# Designing a minibinder against a putative quinol monooxygenase

Our target was a putative quinol monooxygenase from Ectobacillus, possibly a single domain of it.

Target sequence: MIIIHATLTIDATKEALFLQEITPLLEASRAEEGNISYTLTKNAQKENEFIMVEVWKDLRAVSAHNTSTHFTAFSENARDFVIAPIELKMYEASTLK

Starting binder, 77 residues: SEIQELAEETEKAIEELAKAAEDSGASEDEIEALKAIASFRFRAFRLNFNVGGDDEEDKKAFERVKSEFKELEKALQ

Co-folded model of the target and the binder:
């Protein structure tokens, strides 16, 4: 199981546009065969900060997502709402019982 | 678009590296792991392209990663 955190620092004046533009990405990503979850979160302690929490079955699923048309389409618009480089972290994990 | 072109170049670079690993006797699982790690390394460049308004530096960084993968392909032979 693969976990990805993508941290986005959003221009506060463009938050509504960001939430509108990311919706197609969320929907298409959740429809991918290898997706377990794809969740946009807002940091309760930082108004401009969002974290995408992605959970994938395996590395093949991650590769398919990274080259997908819906991710590429979002990437074309990312500069319109982010004010700092997007930070990415990837973890290999398993659920503890 | 430039993001679309980077995506296509990324796919090409990943497939070339995967082919080199296959020709060197890598297992199917090793090839898939290599492809996923490579695609993740390119994800940051594609996602952050032009965020600072300096696409020339972003293109240079992308070309350096592609060059690193070409050196790895060569070493696998």
């Amino acid at each position: 199981m693969i976990i990805i955190h993508a941290t986005l620092t959003i221009d506060a004046t463009k938050e509504a546009l960001f939430l509108q533009e990311i919706t197609p990405l969320l929907e298409a990503s959740r429809a991918e065969e290898g997706n377990i979850s794809y969740t946009l979160t807002k940091n309760a302690q930082k108004e401009n900060e969002f974290i995408m929490v992605e959970v994938w079955k395996d590395l093949r699923a991650v590769s398919a997502h990274n080259t997908s048309t819906h991710f590429t389409a979002f990437s074309e618009n990312a500069r319109d709402f982010v004010i700092a480089p997007i930070e990415l972290k990837m973890y290999e994990a398993s659920t503890l019982k | 678009s430039e993001i679309q072109e980077l995506a296509e170049e990324t796919e090409k670079a990943i497939e070339e590296l995967a082919k080199a690993a296959e020709d060197s006797g890598a297992s199917e699982d090793e090839i898939e792991a290599l492809k996923a790690i490579a695609s993740f390394r390119f994800r940051a460049f594609r996602l952050n392209f032009n965020v600072g308004g300096d696409d020339e530096e972003d293109k240079k960084a992308f070309e350096r990663v592609k060059s690193e993968f070409k050196e790895l392909e060569k070493a696998l032979q």

Every structure and binding outcome here was predicted by computation, and none was measured.

## Round 1: F40M and V51F

With F40M and V51F, predictions suggested the binder might well bind more avidly. The starting design had no reliable placement on the target. Now Met40, on the binder's second helix, nestled among the target's Ile4, Val62, Leu88 and Met90, a greasy patch that plausibly suited its flexible chain. Phe51, in a binder loop, lay along target residues Val82 to Pro85. This became our working design.

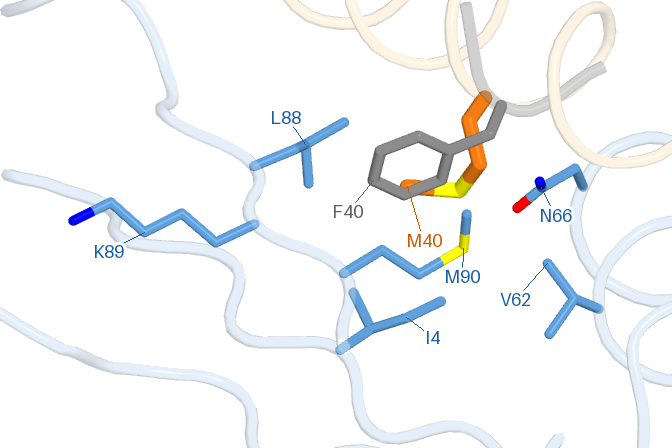
F40M near target Ile4, Val62, Leu88 and Met90, with the old side chain gray, the new one orange and target residues blue. In every panel, a dashed line is a polar contact in that particular model; the text goes by what most predictions agree on, which may be fewer bonds.

## Round 2: Q4R, E32A, A33R and A44D

With Q4R, E32A, A33R and A44D, predicted binding improved over the working design. The binder's Arg4 and Arg33 replaced glancing contacts with salt bridges to target Glu76 and Glu92, respectively. Its Ala32 gave up a salt bridge to target Arg60 but still leaned against it, while Asp44 settled against target Leu88. The new charge pairs may have helped, though we could not divide the credit. We kept all four edits.

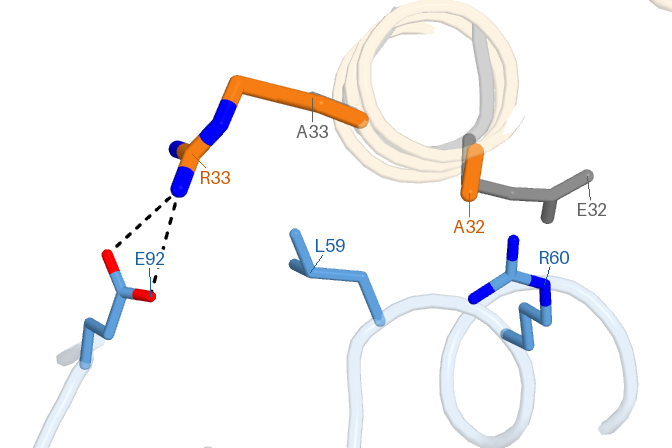
E32A and A33R beside target Leu59, Arg60 and Glu92.

## Round 3: R4N, A32D, M40V and L47W

What happened with R4N, A32D, M40V and L47W was that predicted binding fell sharply. The binder no longer had a credible position. Its Leu47 had sat among target Phe71, Phe74, Ser75, Ile86 and Leu88, where tryptophan may have been too bulky, and valine may have been too short to replace Met40. We kept the working design.

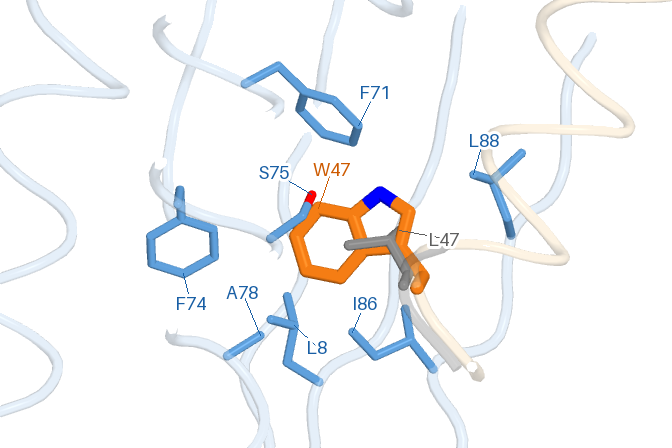
L47W among target Phe71, Phe74, Ser75, Ile86 and Leu88.

## Round 4: R4Q and F51V

The computed verdict on R4Q and F51V was a neutral change. The binder's Gln4 lost the salt bridge to target Glu76, and Val51 retained target Val82 and Ala84 but let go of Ile83 and Pro85. Both edits restored starting residues, hinting that Met40 had mattered more than Phe51 in round 1. The working design stayed as it was.

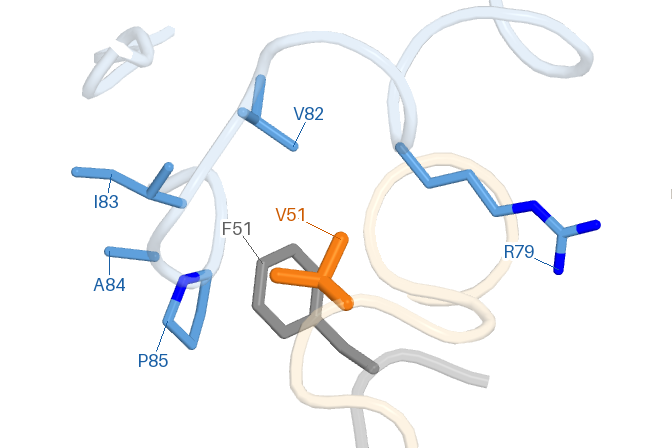
F51V alongside target Val82, Ile83, Ala84 and Pro85.

## Round 5: A7P, E11K, L47H and N48D

With A7P, E11K, L47H and N48D, the binder was expected to bind far less avidly. No dependable complex emerged, and there were several suspects. Proline could disrupt the binder's first helix, and histidine brought polarity to Leu47's largely oily site. The binder's Asn48 had hydrogen-bonded to the backbone of target Ile86, and aspartate lacks its side-chain donor. None of these edits survived.

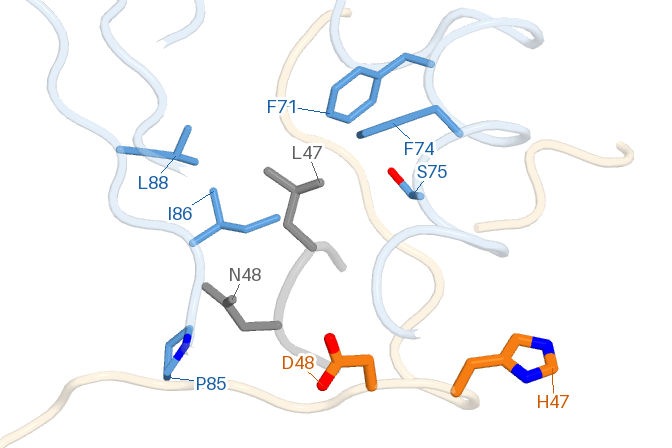
L47H and N48D, laid onto the earlier design's pose, near target Phe71, Pro85, Ile86 and Leu88.

## Round 6: S1T and M40L

With S1T and M40L, modelled binding deteriorated. The binder's Thr1 preserved serine's hydrogen bond to target Glu76. Leu40, however, held only target Met90, losing Ile4, Val62 and Leu88, and a backbone hydrogen bond from binder Ala36 to target Ser63 disappeared. Leucine is hydrophobic too, so its shorter, branched shape was the likelier problem. We dropped both edits.

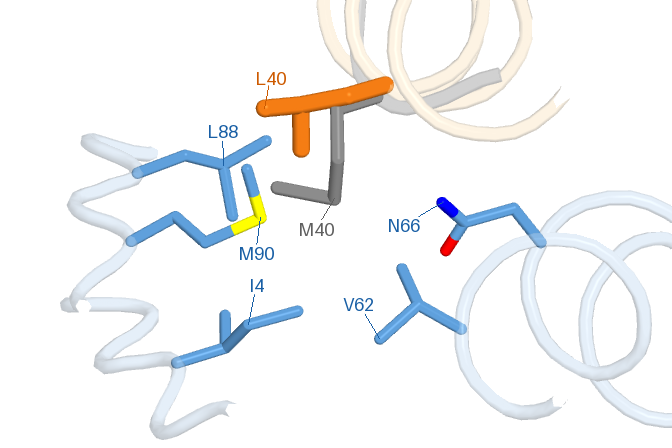
M40L near target Ile4, Val62, Leu88 and Met90.

## Round 7: I14L and R43Q

With I14L and R43Q, predicted binding went down. The binder's Arg43, on the second helix, had formed a salt bridge with Glu54 on a target strand. Gln43 kept the hydrogen bond to target Asn66 and the contacts with Phe71 and Leu88, but not that bridge, so the missing charge probably mattered. The binder's Leu14 merely grazed target Thr67. Neither edit was retained.

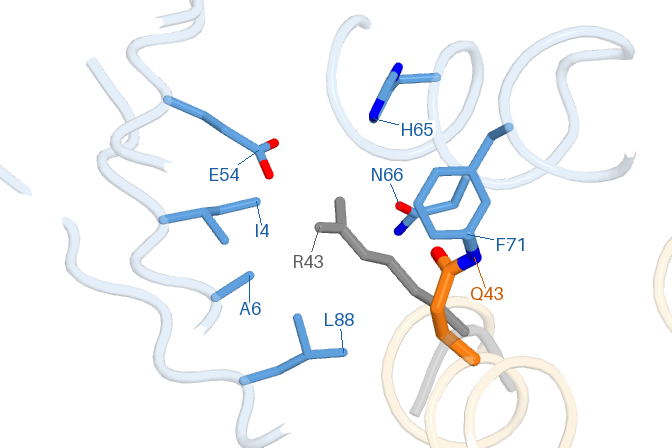
R43Q among target Glu54, Asn66, Phe71 and Leu88.

## Round 8: E11I and A26L

For E11I and A26L, the prediction was a large improvement. Yet neither new side chain steadily touched the target, although the binder's old Glu11, on the first helix, had rested against target Thr67. Elsewhere, binder Asn48 gained a hydrogen bond to target Arg79 and binder Phe69 reached target Thr67, while some other contacts lapsed. The edits may have stabilized the binder's own fold, but the contacts did not settle why they helped. Both joined the working design.

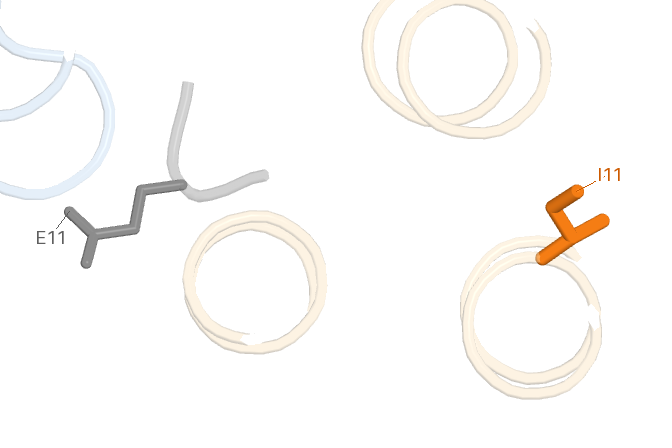
E11I, with the old binder laid onto the new pose and no target residue close enough to draw.

## Round 9: M40N and F51Y

With M40N and F51Y, the modelled binder gripped far less avidly. Of methionine's partners on the target, Asn40 kept only Met90, and a short polar amide seemed a poor match for that hydrophobic patch. The binder's Tyr51 lay against target Val82 and Ala84, whereas Phe51 had by then moved to Glu76. We discarded the pair.

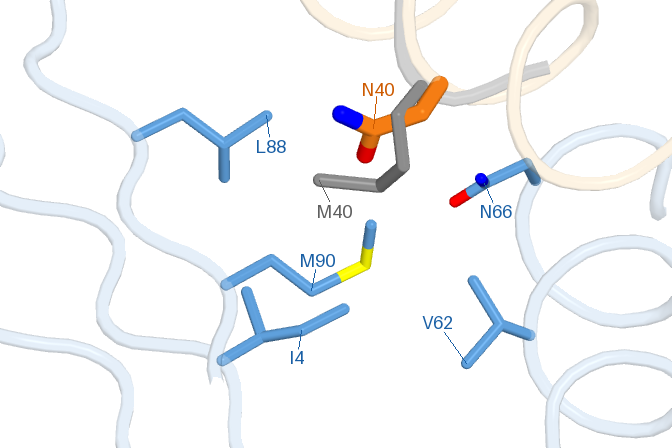
M40N facing target Ile4, Val62, Leu88 and Met90.

## Round 10: I37L and M40F

With I37L and M40F, computed binding deteriorated badly. The binder's Leu37 only brushed target Met90. Its Phe40 reached target Ile4, Leu88 and Met90 but missed Val62, and binder Asn48 lost its bond to target Arg79. Perhaps a rigid ring could not follow the patch's contours as methionine did. The working design stood.

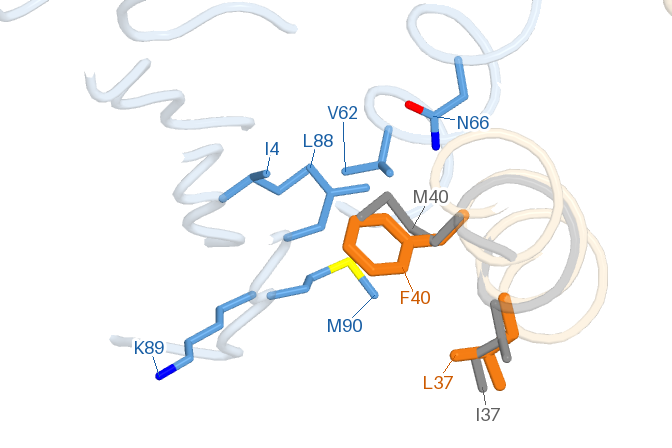
M40F and I37L near target Ile4, Val62, Leu88 and Met90.

## Round 11: D29P and L47F

What D29P and L47F did to predicted binding was to lower it. The binder's Pro29 surrendered a salt bridge to target Arg60, although neighboring Glu28 picked one up. Its Phe47 gained target Ala78 but lost Leu88, suggesting that the larger ring sat differently in leucine's site. Either edit could have been responsible, and we kept neither.

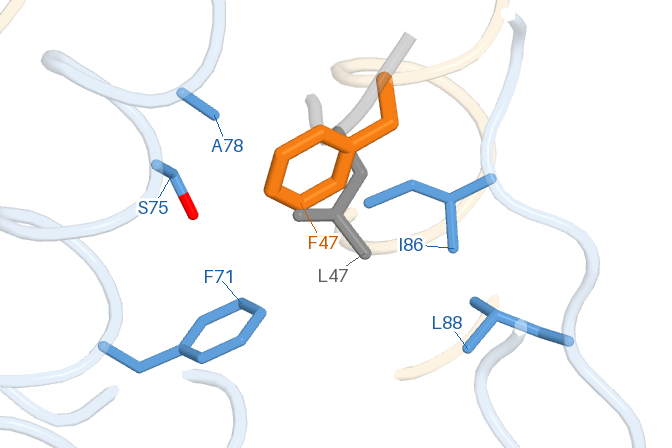
L47F among target Phe71, Ser75, Ala78, Ile86 and Leu88.

## Round 12: R33M, R43K, N50G and F69L

Taken together, R33M, R43K, N50G and F69L were predicted to be neutral. The binder's Lys43 reproduced arginine's contacts, including the salt bridge to target Glu54, supporting the idea that positive charge counted there. Its Met33 stayed against target Leu59 without bridging to Glu92, Gly50 still skimmed target Arg79, and Leu69 withdrew from target Thr67. We left the working design alone.

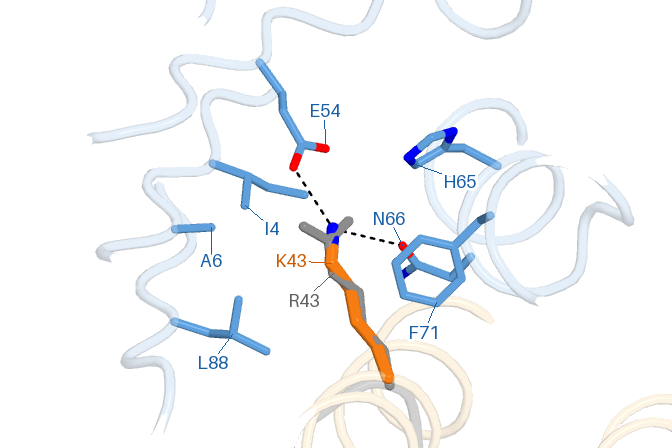
R43K beside target Glu54, Asn66, Phe71 and Leu88.

## Round 13: E28D and N50H

With E28D and N50H, the binder was predicted to hold on less avidly. Its Asp28 preserved a backbone hydrogen bond to target Arg60. In the binder's loop, His50 pressed against target Arg79, which Asn50 had scarcely reached, and binder Asn48 lost its bond to that arginine. Crowding was one possibility, though the same bond had vanished in round 12 with no net cost. Both edits were set aside.

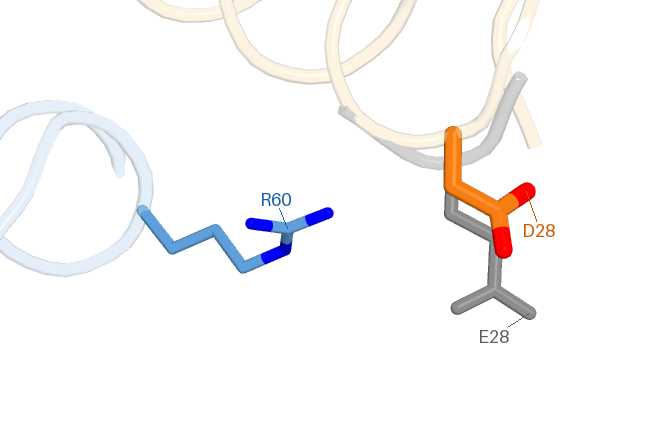
E28D next to target Arg60.

## Round 14: A32E, M40F, D44E and R46V

With A32E, M40F, D44E and R46V, predicted binding deteriorated steeply. The binder's Glu32 regained a salt bridge to target Arg60, but Asp29 lost its own, and Glu44 remained against target Leu88. Phe40 again missed target Val62, while Val46 could not make arginine's hydrogen bonds to target Ser75 and the Asn66 backbone. Those last two edits looked the likeliest causes, and we rejected the set.

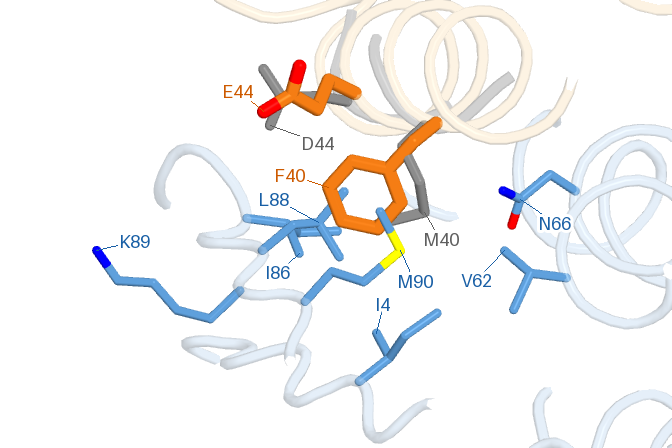
M40F and D44E near target Ile4, Val62, Leu88, Lys89 and Met90.

## Round 15: R33M and E73Q

With R33M and E73Q, computed binding went far down. The binder's Met33 again forfeited the salt bridge to target Glu92, and Gln73, on the third helix, lost a faint contact with target Thr67. Since R33M had been tolerated in round 12, either E73Q or the particular combination probably mattered. The contacts did not explain so large a drop. The working design remained.

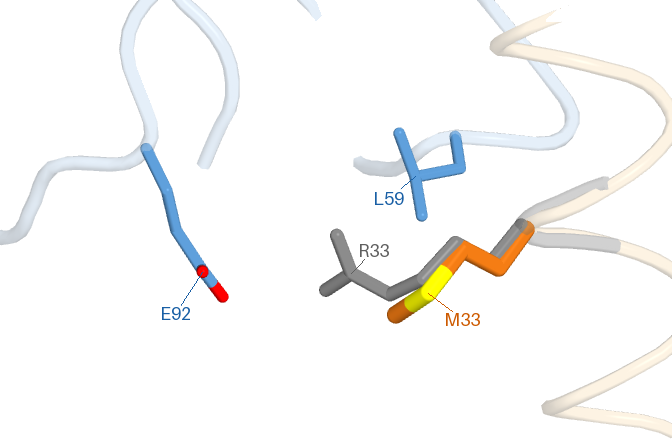
R33M beside target Leu59 and Glu92.

## Round 16: T10L and N50P

The computed verdict on T10L and N50P was an improvement. Neither Leu10, on the binder's first helix, nor Pro50, in its loop, made lasting contact with the target. Binder Arg4 regained its salt bridge to target Glu76, but that had also happened in rejected variants. Leucine may have favored the helix and proline may have stiffened the loop. We carried both forward.

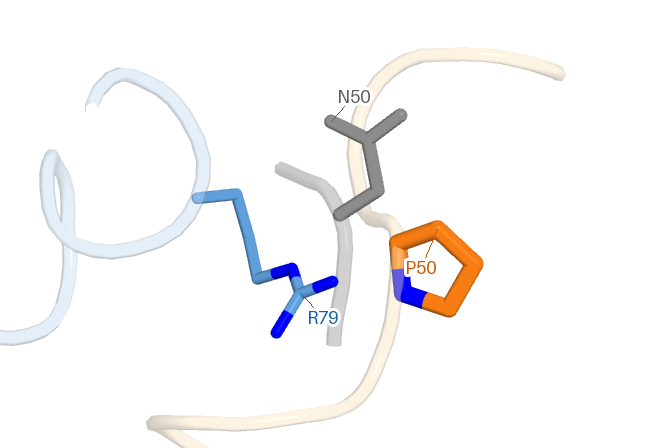
N50P near target Arg79.

## What this target wants from a binder

The best design came from round 16 and carried the edits of rounds 1, 2, 8 and 16. It had a confidently modelled interface and was predicted to bind far better than the start.

Its sequence: SEIRELAEELIKAIEELAKAAEDSGLSEDEIARLKAIASMRFRDFRLNFPFGGDDEEDKKAFERVKSEFKELEKALQ

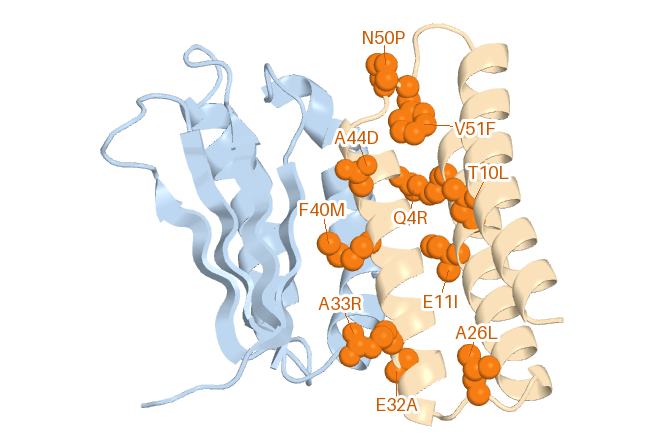
The final complex, with the target pale blue, the binder pale orange and side chains that differ from the start as orange spheres.

The predictions favored an interface carried by the binder's second helix, with two hydrophobic anchors. Position 40 did best with methionine, spanning target Ile4, Val62, Leu88 and Met90. Position 47 did best with leucine, against target Phe71, Ser75, Ile86 and Leu88. Designs with Val, Leu, Asn or Phe at 40, or Trp, His or Phe at 47, all fared worse, although always alongside other edits.

Around those anchors, the predictions favored arginine or lysine at binder position 43, facing target Glu54, and asparagine at 48, bonding to target Arg79 and the Ile86 backbone. The best design also paired its Asp29 with target Arg60, Arg33 with Glu92, and Arg4 and Arg46 with Glu76, though Arg4 and Arg33 were each replaceable in one setting. Some gains came from edits with little direct contact, so the binder's own fold probably counted too.

Above all, the predictions argued against polar, shortened or aromatic substitutes at the two anchors, against removing the positive charge at 43, and against proline within the binder's helices.